The target is a response regulator from Agriterribacter, or possibly one domain of it: MTGKKIFILDDDRDILDSMRMVLEFKGYTIHTSASVENLKHISEKDPDLLLIDLWMSGVDGSDICRQLKNNTQTRHIPVVIISANANIKELSLNCKADGYLSKPFEIDELLSTVQRYTSNT

The starting design was a minibinder of 90 residues: MKKRKYKNKKLYLFVVDEDGEEIEEEVEDIEEAKEFAKKYGLGDDSKGNLNLTKNGDLEYYFYKNEEYEKPGIRVSFKKFLKIIKLFLKQ

The two are predicted to dock like this:
């Protein structure tokens, strides 16, 4: 299902640019941000999926996930967290993320995860 | 230094040996990528890391020693060839 909107919050440019290219090749519309300040507008953008790196420079992505899930205007947006942390499964449960993606990941893991959370929206 | 307004995107393939030393080759198309793979023993199921540089160049890194592996999206060589097709069409 092409045309779905994905918002990626990650300040690691090397991974971000590669994910964007791969997902755009599959027909997704990609919006990216390295800053949490753009999250106040996330309900207006209403993406079909949010990808959040847990540990951006100086920012705790798990707190962001909790805020989105506690807000009636954004809790419906699926959230997948991305991390190299060995405890990512426990962290995803604690912040009520809908899924997680462990670094390093394969392209097929990225694509299947995105398809899973955008196919019904 | 040249300014590029035409899509002058390049493809680079790397083998990173057991000591972390890089062997780099620029390739122009799928056939040259296949020649590189044959030269260094990469099969269709070999896994490498995909990287898109700031300049828009596409890179593929095959690591013989995972201790030197840098972050990236892991992709089989077979899938990388498909990505080359899409990349060159842009």
């Amino acid at each position: 299902m092409t045309g779905k909107k994905i918002f990626i919050l990650d300040d690691d440019r090397d991974i971000l640019d590669s994910m964007r290219m791969v997902l755009e090749f599959k027909g997704y519309t990609i919006h990216t941000s390295a800053s949490v300040e753009n999250l106040k507008h996330i309900s207006e953008k209403d993406p079909d999926l949010l990808l959040i790196d847990l540990w951006m420079s100086g920012v705790d992505g798990s707190d962001i996930c909790r805020q989105l899930k506690n807000n009636t205007q954004t809790r419906h947006i699926p959230v997948v967290i991305i991390s190299a942390n060995a405890n990512i499964k426990e962290l995803s449960l604690n912040c009520k993320a809908d899924g997680y993606l462990s670094k390093p990941f394969e392209i097929d893991e990225l694509l299947s995860t995105v398809q899973r959370y955008t196919s019904n929206t | 230094m040249k300014k590029r307004k035409y899509k002058n995107k390049k493809l680079y393939l790397f083998v990173v040996d057991e000591d972390g030393e890089e062997i780099e080759e620029e390739v122009e198309d799928i056939e040259e990528a296949k020649e590189f793979a044959k030269k260094y023993g990469l099969g269709d199921d070999s896994k490498g890391n995909l990287n898109l540089t700031k300049n828009g160049d596409l890179e593929y890194y095959f690591y013989k020693n995972e201790e030197y592996e840098k972050p990236g999206i892991r992709v089989s060589f077979k899938k990388f060839l498909k990505i080359i097709k899409l990349f060159l069409k842009q």

The site has two parts. A target helix presents Ile15, Ser18, Met19, Met21 and Phe25, and nearby a loop runs through Pro104, Phe105 and Glu106 into a helix bearing Ile107 and Asp108. The starting binder laid its fifth strand along that loop, set three leucines against Met21, and reached Phe25 and Asp108 with its second helix. Every structure and effect described here was computed, not measured.

The first step paired I73A with F87V. The binder's Ile73, on the fifth strand, had nestled against the target's Ser18, Met19, Phe105 and Ile107, while Phe87 grazed Met21 and Phe25. The pair appeared detrimental to predicted binding and was dropped. No reliable pose emerged, perhaps because alanine is too small to fill the space isoleucine had occupied.

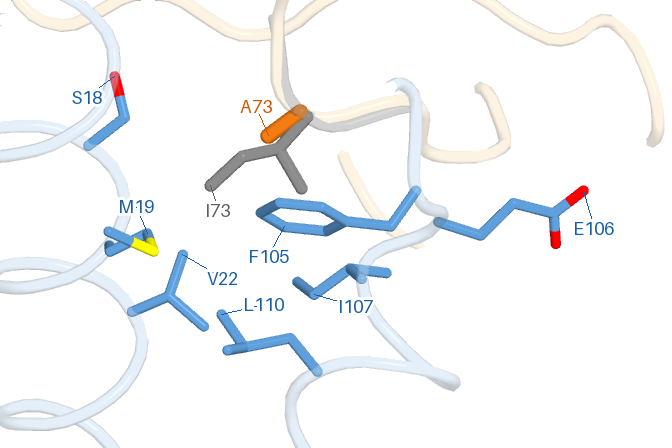
I73A overlaid on the earlier pose near target Met19, Phe105 and Ile107, with the old side chain gray, the new one orange and target residues blue. These views use one predicted model apiece and draw its polar contacts as dashes; the discussion ignores those that don't recur across predictions.

Next came G72W and L86E. Gly72, in a binder loop, had skimmed the target's Ile15, Pro104 and Phe105, and Leu86 had rested on Phe25. Our calculations indicated that the substitutions strongly favored complex formation, and this became the running best. Trp72 made only light contacts, now including target Asp14, and Glu86 still lay on Phe25. A large ring can cover surface that glycine leaves bare, but these contacts hardly explain so large a gain.

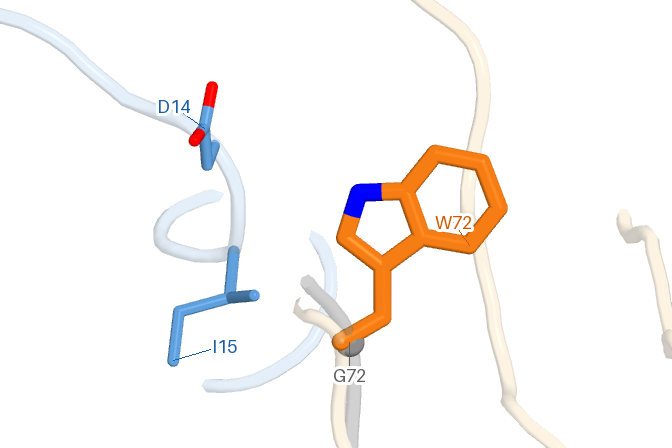
G72W beside the target's Asp14 and Ile15.

The third step combined K47R, E66P, E69M and P71Y. The binder's Lys47 had formed a salt bridge with target Glu106. Among its loop residues, Glu69 brushed Pro104, Pro71 brushed Ile15, and Glu66 had no steady partner. The edited binder was predicted to bind more strongly, and all four were kept. Arg47 preserved the bridge, Met69 stayed near Pro104, and Tyr71 grazed Asp14. Arginine offers a carboxylate more hydrogen bond donors than lysine does, which may have helped.

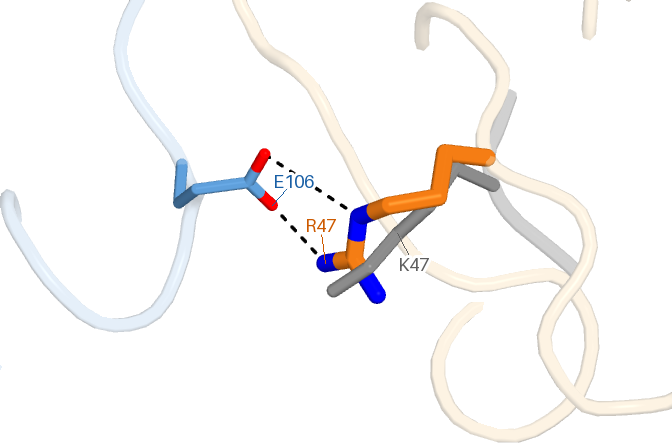
K47R with the target's Glu106.

R47K, N51I and W72G followed. Arg47 had bridged to target Glu106, and Asn51 lightly touched Asp14 and Ser18. Trp72 by now packed against the target's Ile15, Lys103 and Pro104, with a backbone hydrogen bond to Phe105. Modelled binding moved sharply downward from the running best. Lys47 kept the bridge and Ile51 grazed Ser18, but Gly72 lost both the packing and the hydrogen bond, and the binder's Ile73 let go of Ile15. The tryptophan probably steadied this whole stretch, though it was not tested alone.

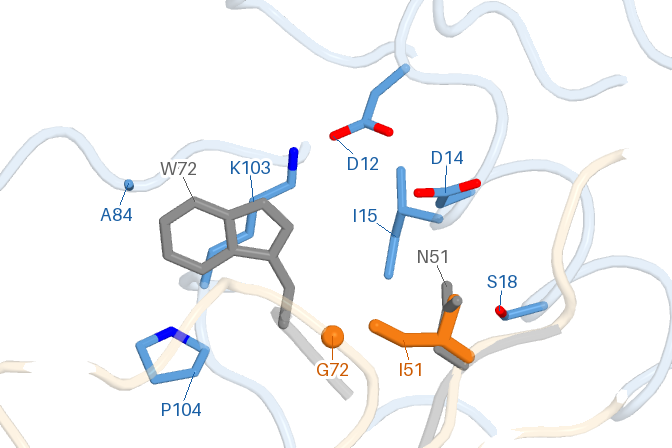
W72G and N51I near the target's Ile15, Ser18, Lys103 and Pro104.

The fifth step tried L50T and Q90F, where Leu50 had leaned on the target's Met21 and Gln90 on Phe25. The computed effect was highly unfavorable, and the complex could not be placed with confidence. Threonine, shorter and more polar than leucine, may be a poor partner for methionine.

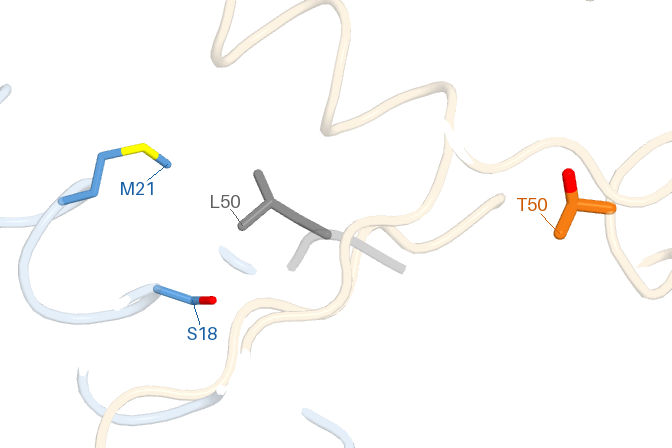
L50T overlaid on the earlier pose, by the target's Ser18 and Met21.

Then came Y60W, V75I and K82E. Val75, on the fifth strand, had packed against target Ile107, while the other two had no lasting target contact. The trio appeared beneficial to predicted binding and became the running best. Ile75 still met Ile107, and Trp60 and Glu82 made no steady contact. Isoleucine's extra carbon may have tightened the hydrophobic fit, although the others could have acted indirectly.

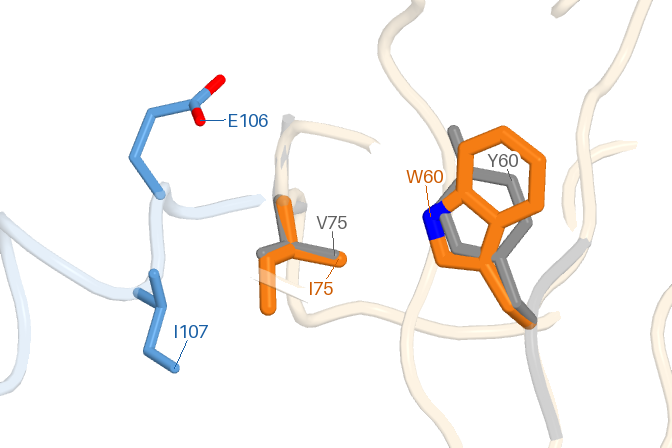
V75I and Y60W, with the target's Glu106 and Ile107.

The seventh step made N51W, Y71W and I73V. Asn51 and Tyr71 had both grazed target Asp14, and Ile73 sat among Ile15, Ser18, Met19, Phe105 and Ile107. Our calculations indicated that this set heavily disfavored the complex. Trp51 gained packing on Asp14 and Trp71 on Lys103, but Val73 no longer reached Ser18 or Met19, and the binder's Arg74 lost its packing on Phe105. New contacts at the rim apparently could not offset a looser center.

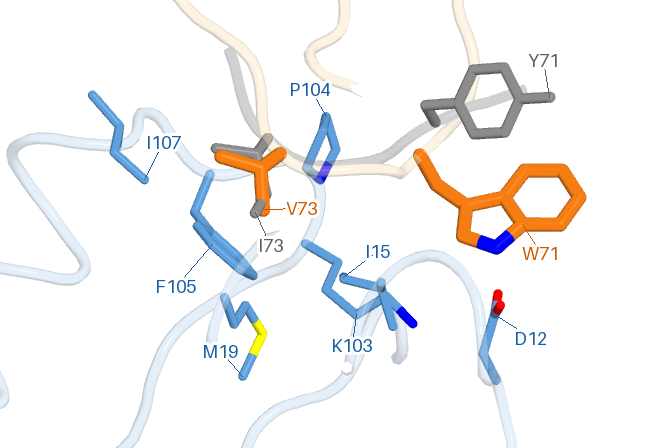
I73V and Y71W near the target's Ile15, Met19, Lys103, Phe105 and Ile107.

R47M, N51D and L58F altered the salt bridge to target Glu106, a light contact with Asp14 and Ser18, and packing on Met21, respectively. This binder was expected to bind far less strongly, and its placement was uncertain. Methionine cannot form a salt bridge, and aspartate would bring negative charge toward Asp14, so there was more than one plausible cause.

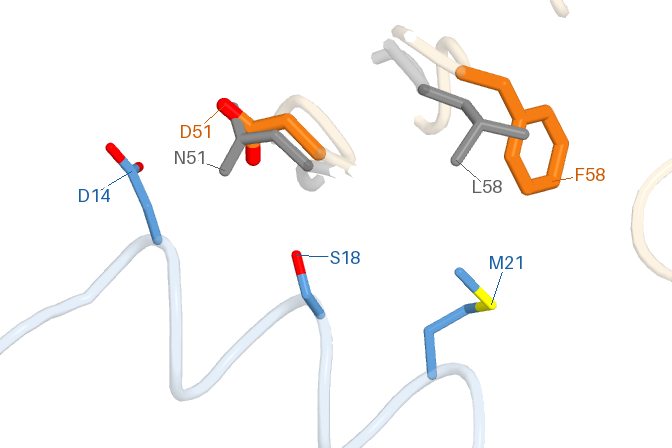
N51D and L58F with the target's Asp14, Ser18 and Met21.

L52S and R74N came next. Leu52 had packed on the target's Asp17 and Met21, its backbone bonded to Ser18. Arg74 lay along target residues 104 to 106, making backbone hydrogen bonds with Phe105 and Ile107. Predicted binding fell steeply, leaving no trustworthy pose. Both replacements are shorter and polar, and likely gave up packing surface.

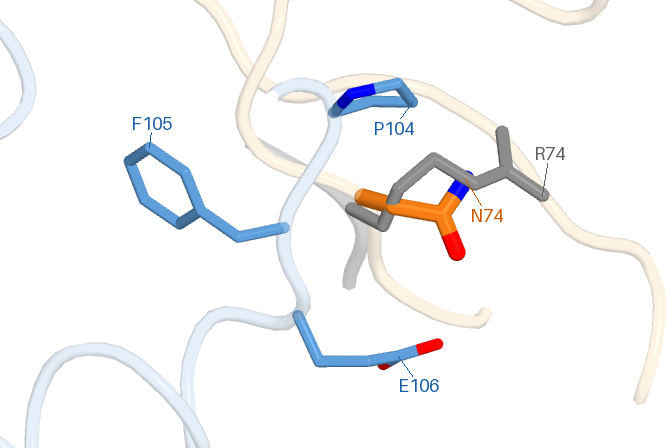
R74N beside the target's Pro104, Phe105 and Glu106.

The tenth step brought Y6D, L50N, Y71I and R74E. Tyr6, in a binder loop, had covered the target's Met21 and Phe25, Leu50 met Met21, Tyr71 brushed Asp14, and Arg74 lined the target loop. The modelled effect was very unfavorable, with no dependable structure for the complex. Polar groups against Met21 and a negative charge beside Glu106 could each have contributed.

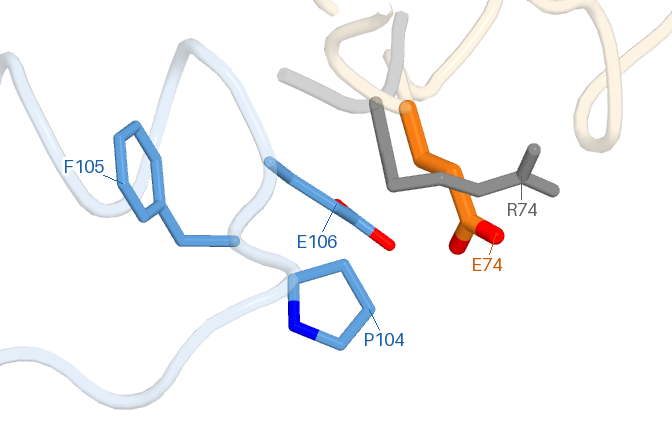
R74E against the target's Pro104, Phe105 and Glu106.

Y6I and L52P changed two residues that had packed on target Met21, with Leu52 also bonding to Ser18 through its backbone. They appeared severely detrimental to predicted binding, and the pose was unresolved. Proline lacks a backbone NH and fits poorly in most strands, so it may have distorted the third strand.

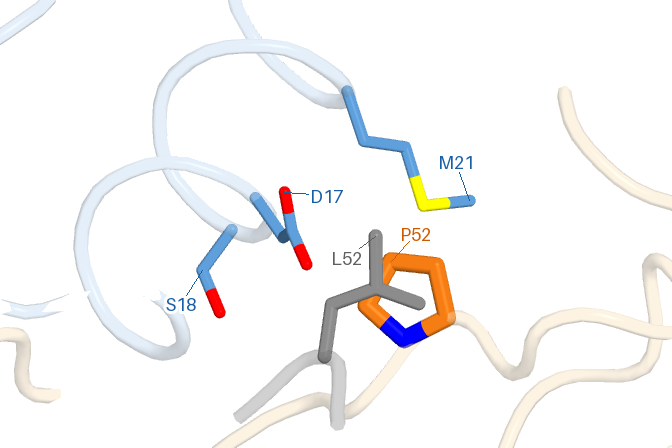
L52P near the target's Asp17, Ser18 and Met21.

The twelfth step combined L50M, L52M, R74Q and K79M. Both leucines had touched target Met21, Arg74 ran along the target loop, and Lys79 formed a salt bridge with Asp108. By our calculations, complex formation was greatly disfavored. Met50 and Met52 kept the contacts, Met50 adding target Val22, and Gln74 retained its backbone bonds. However, the Asp108 bridge vanished, Gln74 stopped packing on Phe105, and the binder's Tyr6 and Phe87 came off Met21. Intact backbone pairing was seemingly not enough.

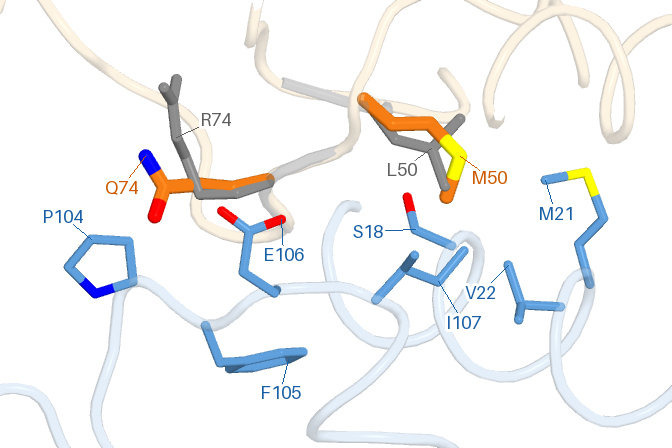
R74Q and L50M with the target's Met21, Val22, Phe105 and Glu106.

N51S, K79E and E86H followed. Asn51 had sat lightly by target Asp14 and Ser18, Lys79 paired with Asp108, and Glu86 lay on Phe25. Much weaker binding was predicted. Ser51 gained a hydrogen bond to Asp14 and His86 stayed on Phe25, but Glu79 put like charges together at Asp108, a likely penalty. The binder's Lys5 also lost a salt bridge to target Glu24, and Tyr6 lost its packing.

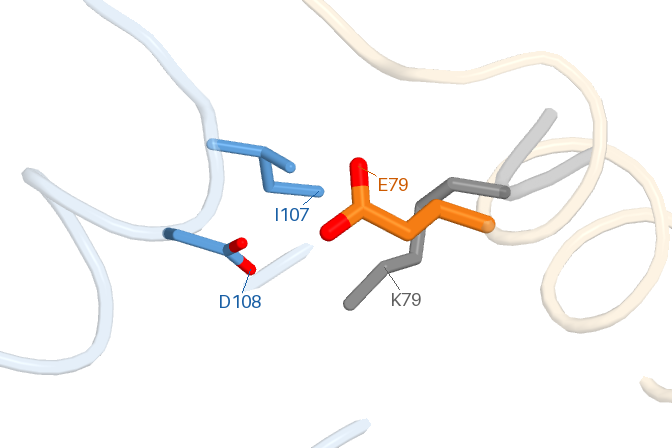
K79E next to the target's Ile107 and Asp108.

The next step tried L50F, K54Q and Y71A. Leu50 had packed on target Met21, while Lys54 and Tyr71 only skimmed Asp17 and Asp14. Modelled binding dropped far below the running best, without a convincing pose. Phenylalanine may be too bulky here, which would suggest that shape matters as well as hydrophobicity.

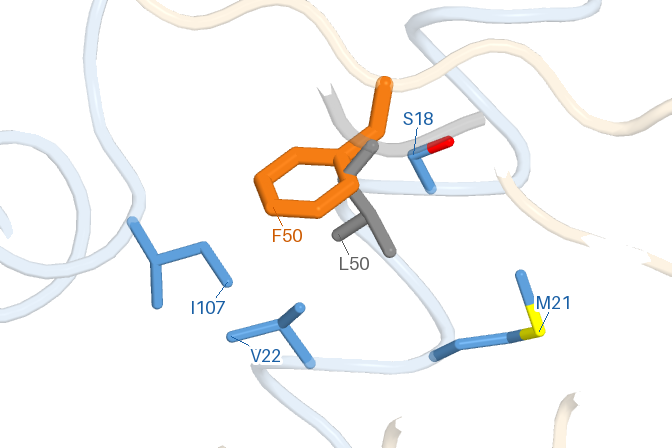
L50F by the target's Ser18, Met21, Val22 and Ile107.

R74W, K79L and I83D replaced the arginine along the target loop, the lysine paired with Asp108, and an isoleucine resting on Phe25. Their computed effect was strongly unfavorable, and no clear docking emerged. The set removed two positive charges near acidic target residues and put a carboxylate where an aromatic ring had met hydrocarbon, all plausible costs.

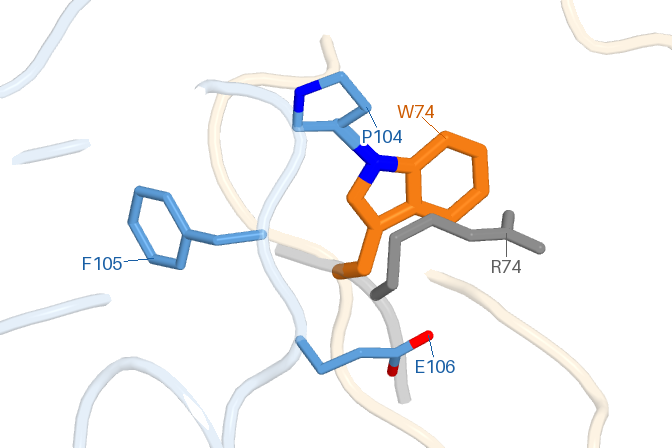
R74W with the target's Pro104, Phe105 and Glu106.

The sixteenth step made L52G, W72S, K79R and E86A. Leu52 had covered target Asp17 and Met21, Trp72 touched Ile15, Ala84, Lys103 and Pro104, Lys79 bridged to Asp108, and Glu86 met Phe25. Together they appeared highly detrimental to predicted binding. Gly52 kept only its backbone bond, Ser72 made glancing contacts, and Ala86 left Phe25. Arg79 held the bridge but approached the target's positive Lys26, and the binder's Lys5 and Tyr6 disengaged. Lost packing seems the simplest explanation.

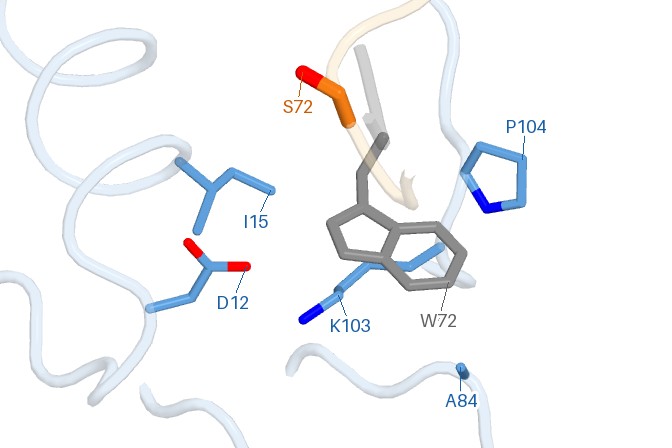
W72S near the target's Ile15, Ala84, Lys103 and Pro104.

E86D and Q90E changed two residues that had both lain on target Phe25. Our calculations indicated that they disfavored complex formation. Asp86 still touched the ring, but Glu90 and the binder's Ile83 no longer did, so thinner coverage of Phe25 may have been responsible.

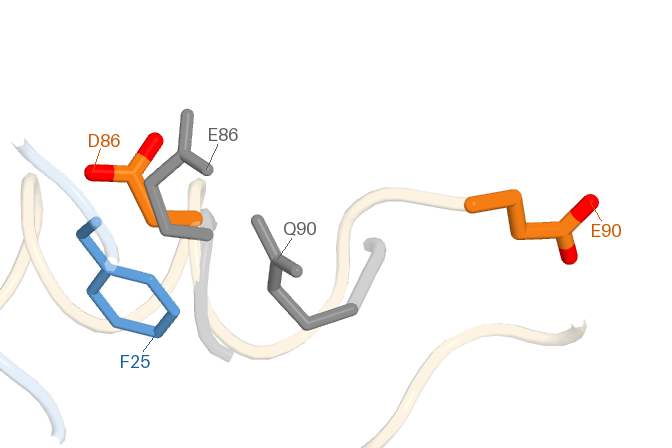
E86D and Q90E around the target's Phe25.

R74Y, K79H, I83Y and Q90M came next. Arg74 had flanked target Glu106, Lys79 paired with Asp108, and Ile83 and Gln90 touched Phe25. This variant was expected to bind much less strongly and had no secure pose. Tyrosine and a mostly neutral histidine would presumably complement the two acids poorly.

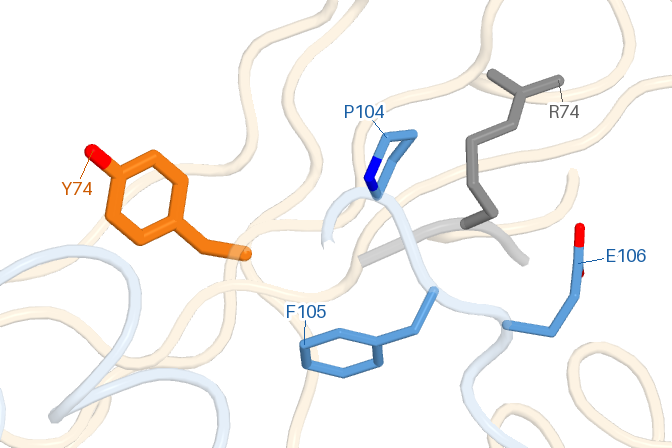
R74Y overlaid on the earlier pose, by the target's Pro104, Phe105 and Glu106.

Y71F and K79F altered a faint contact with target Asp14 and the salt bridge to Asp108. Predicted binding moved a long way downward, and the binder's position was indeterminate. Losing the bridge seems likelier to blame than losing tyrosine's hydroxyl, though the two were not separated.

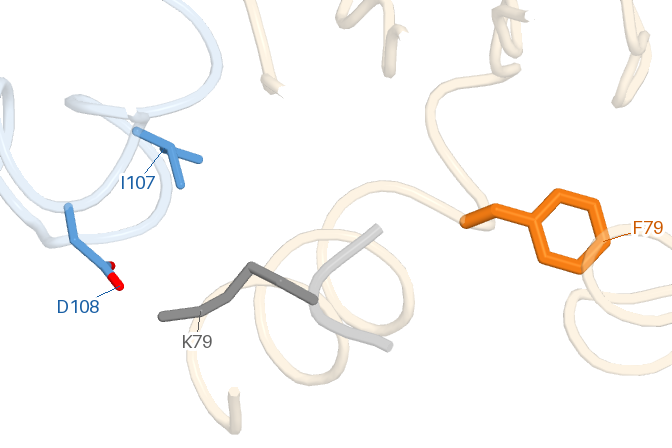
K79F overlaid on the earlier pose, near the target's Ile107 and Asp108.

The best design overall came from the sixth step and carried K47R, Y60W, E66P, E69M, P71Y, G72W, V75I, K82E and L86E. It had a confidently modelled interface and was predicted to bind far better than the start: MKKRKYKNKKLYLFVVDEDGEEIEEEVEDIEEAKEFAKKYGLGDDSRGNLNLTKNGDLEWYFYKNPEYMKYWIRISFKKFLEIIKEFLKQ

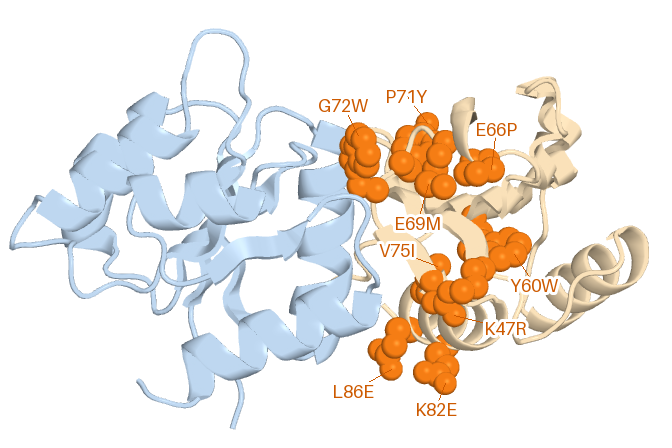
The final complex, with the target pale blue, the binder pale orange and side chains that differ from the start as orange spheres.

Since every step changed several residues, the lessons for single positions remain inferences. The predictions favor a binder segment whose backbone pairs with the target's Phe105 and Ile107. It should carry a large aromatic at 72, isoleucine at 73 to reach Ser18 and Met19, arginine at 74, and a branched hydrophobic residue at 75. On the target helix, they favor leucines at binder positions 50, 52 and 58 around Met21, with Tyr6, Ile83 and Phe87 helping Glu86 and Gln90 to cover Phe25. Positive side chains at 47 and 79 suit the target's Glu106 and Asp108.

The predictions argue against shrinking binder residues 52, 72 or 73, putting polar or bulky groups at 50, placing proline in the third strand, and removing or reversing the positive charges that face the target's acids.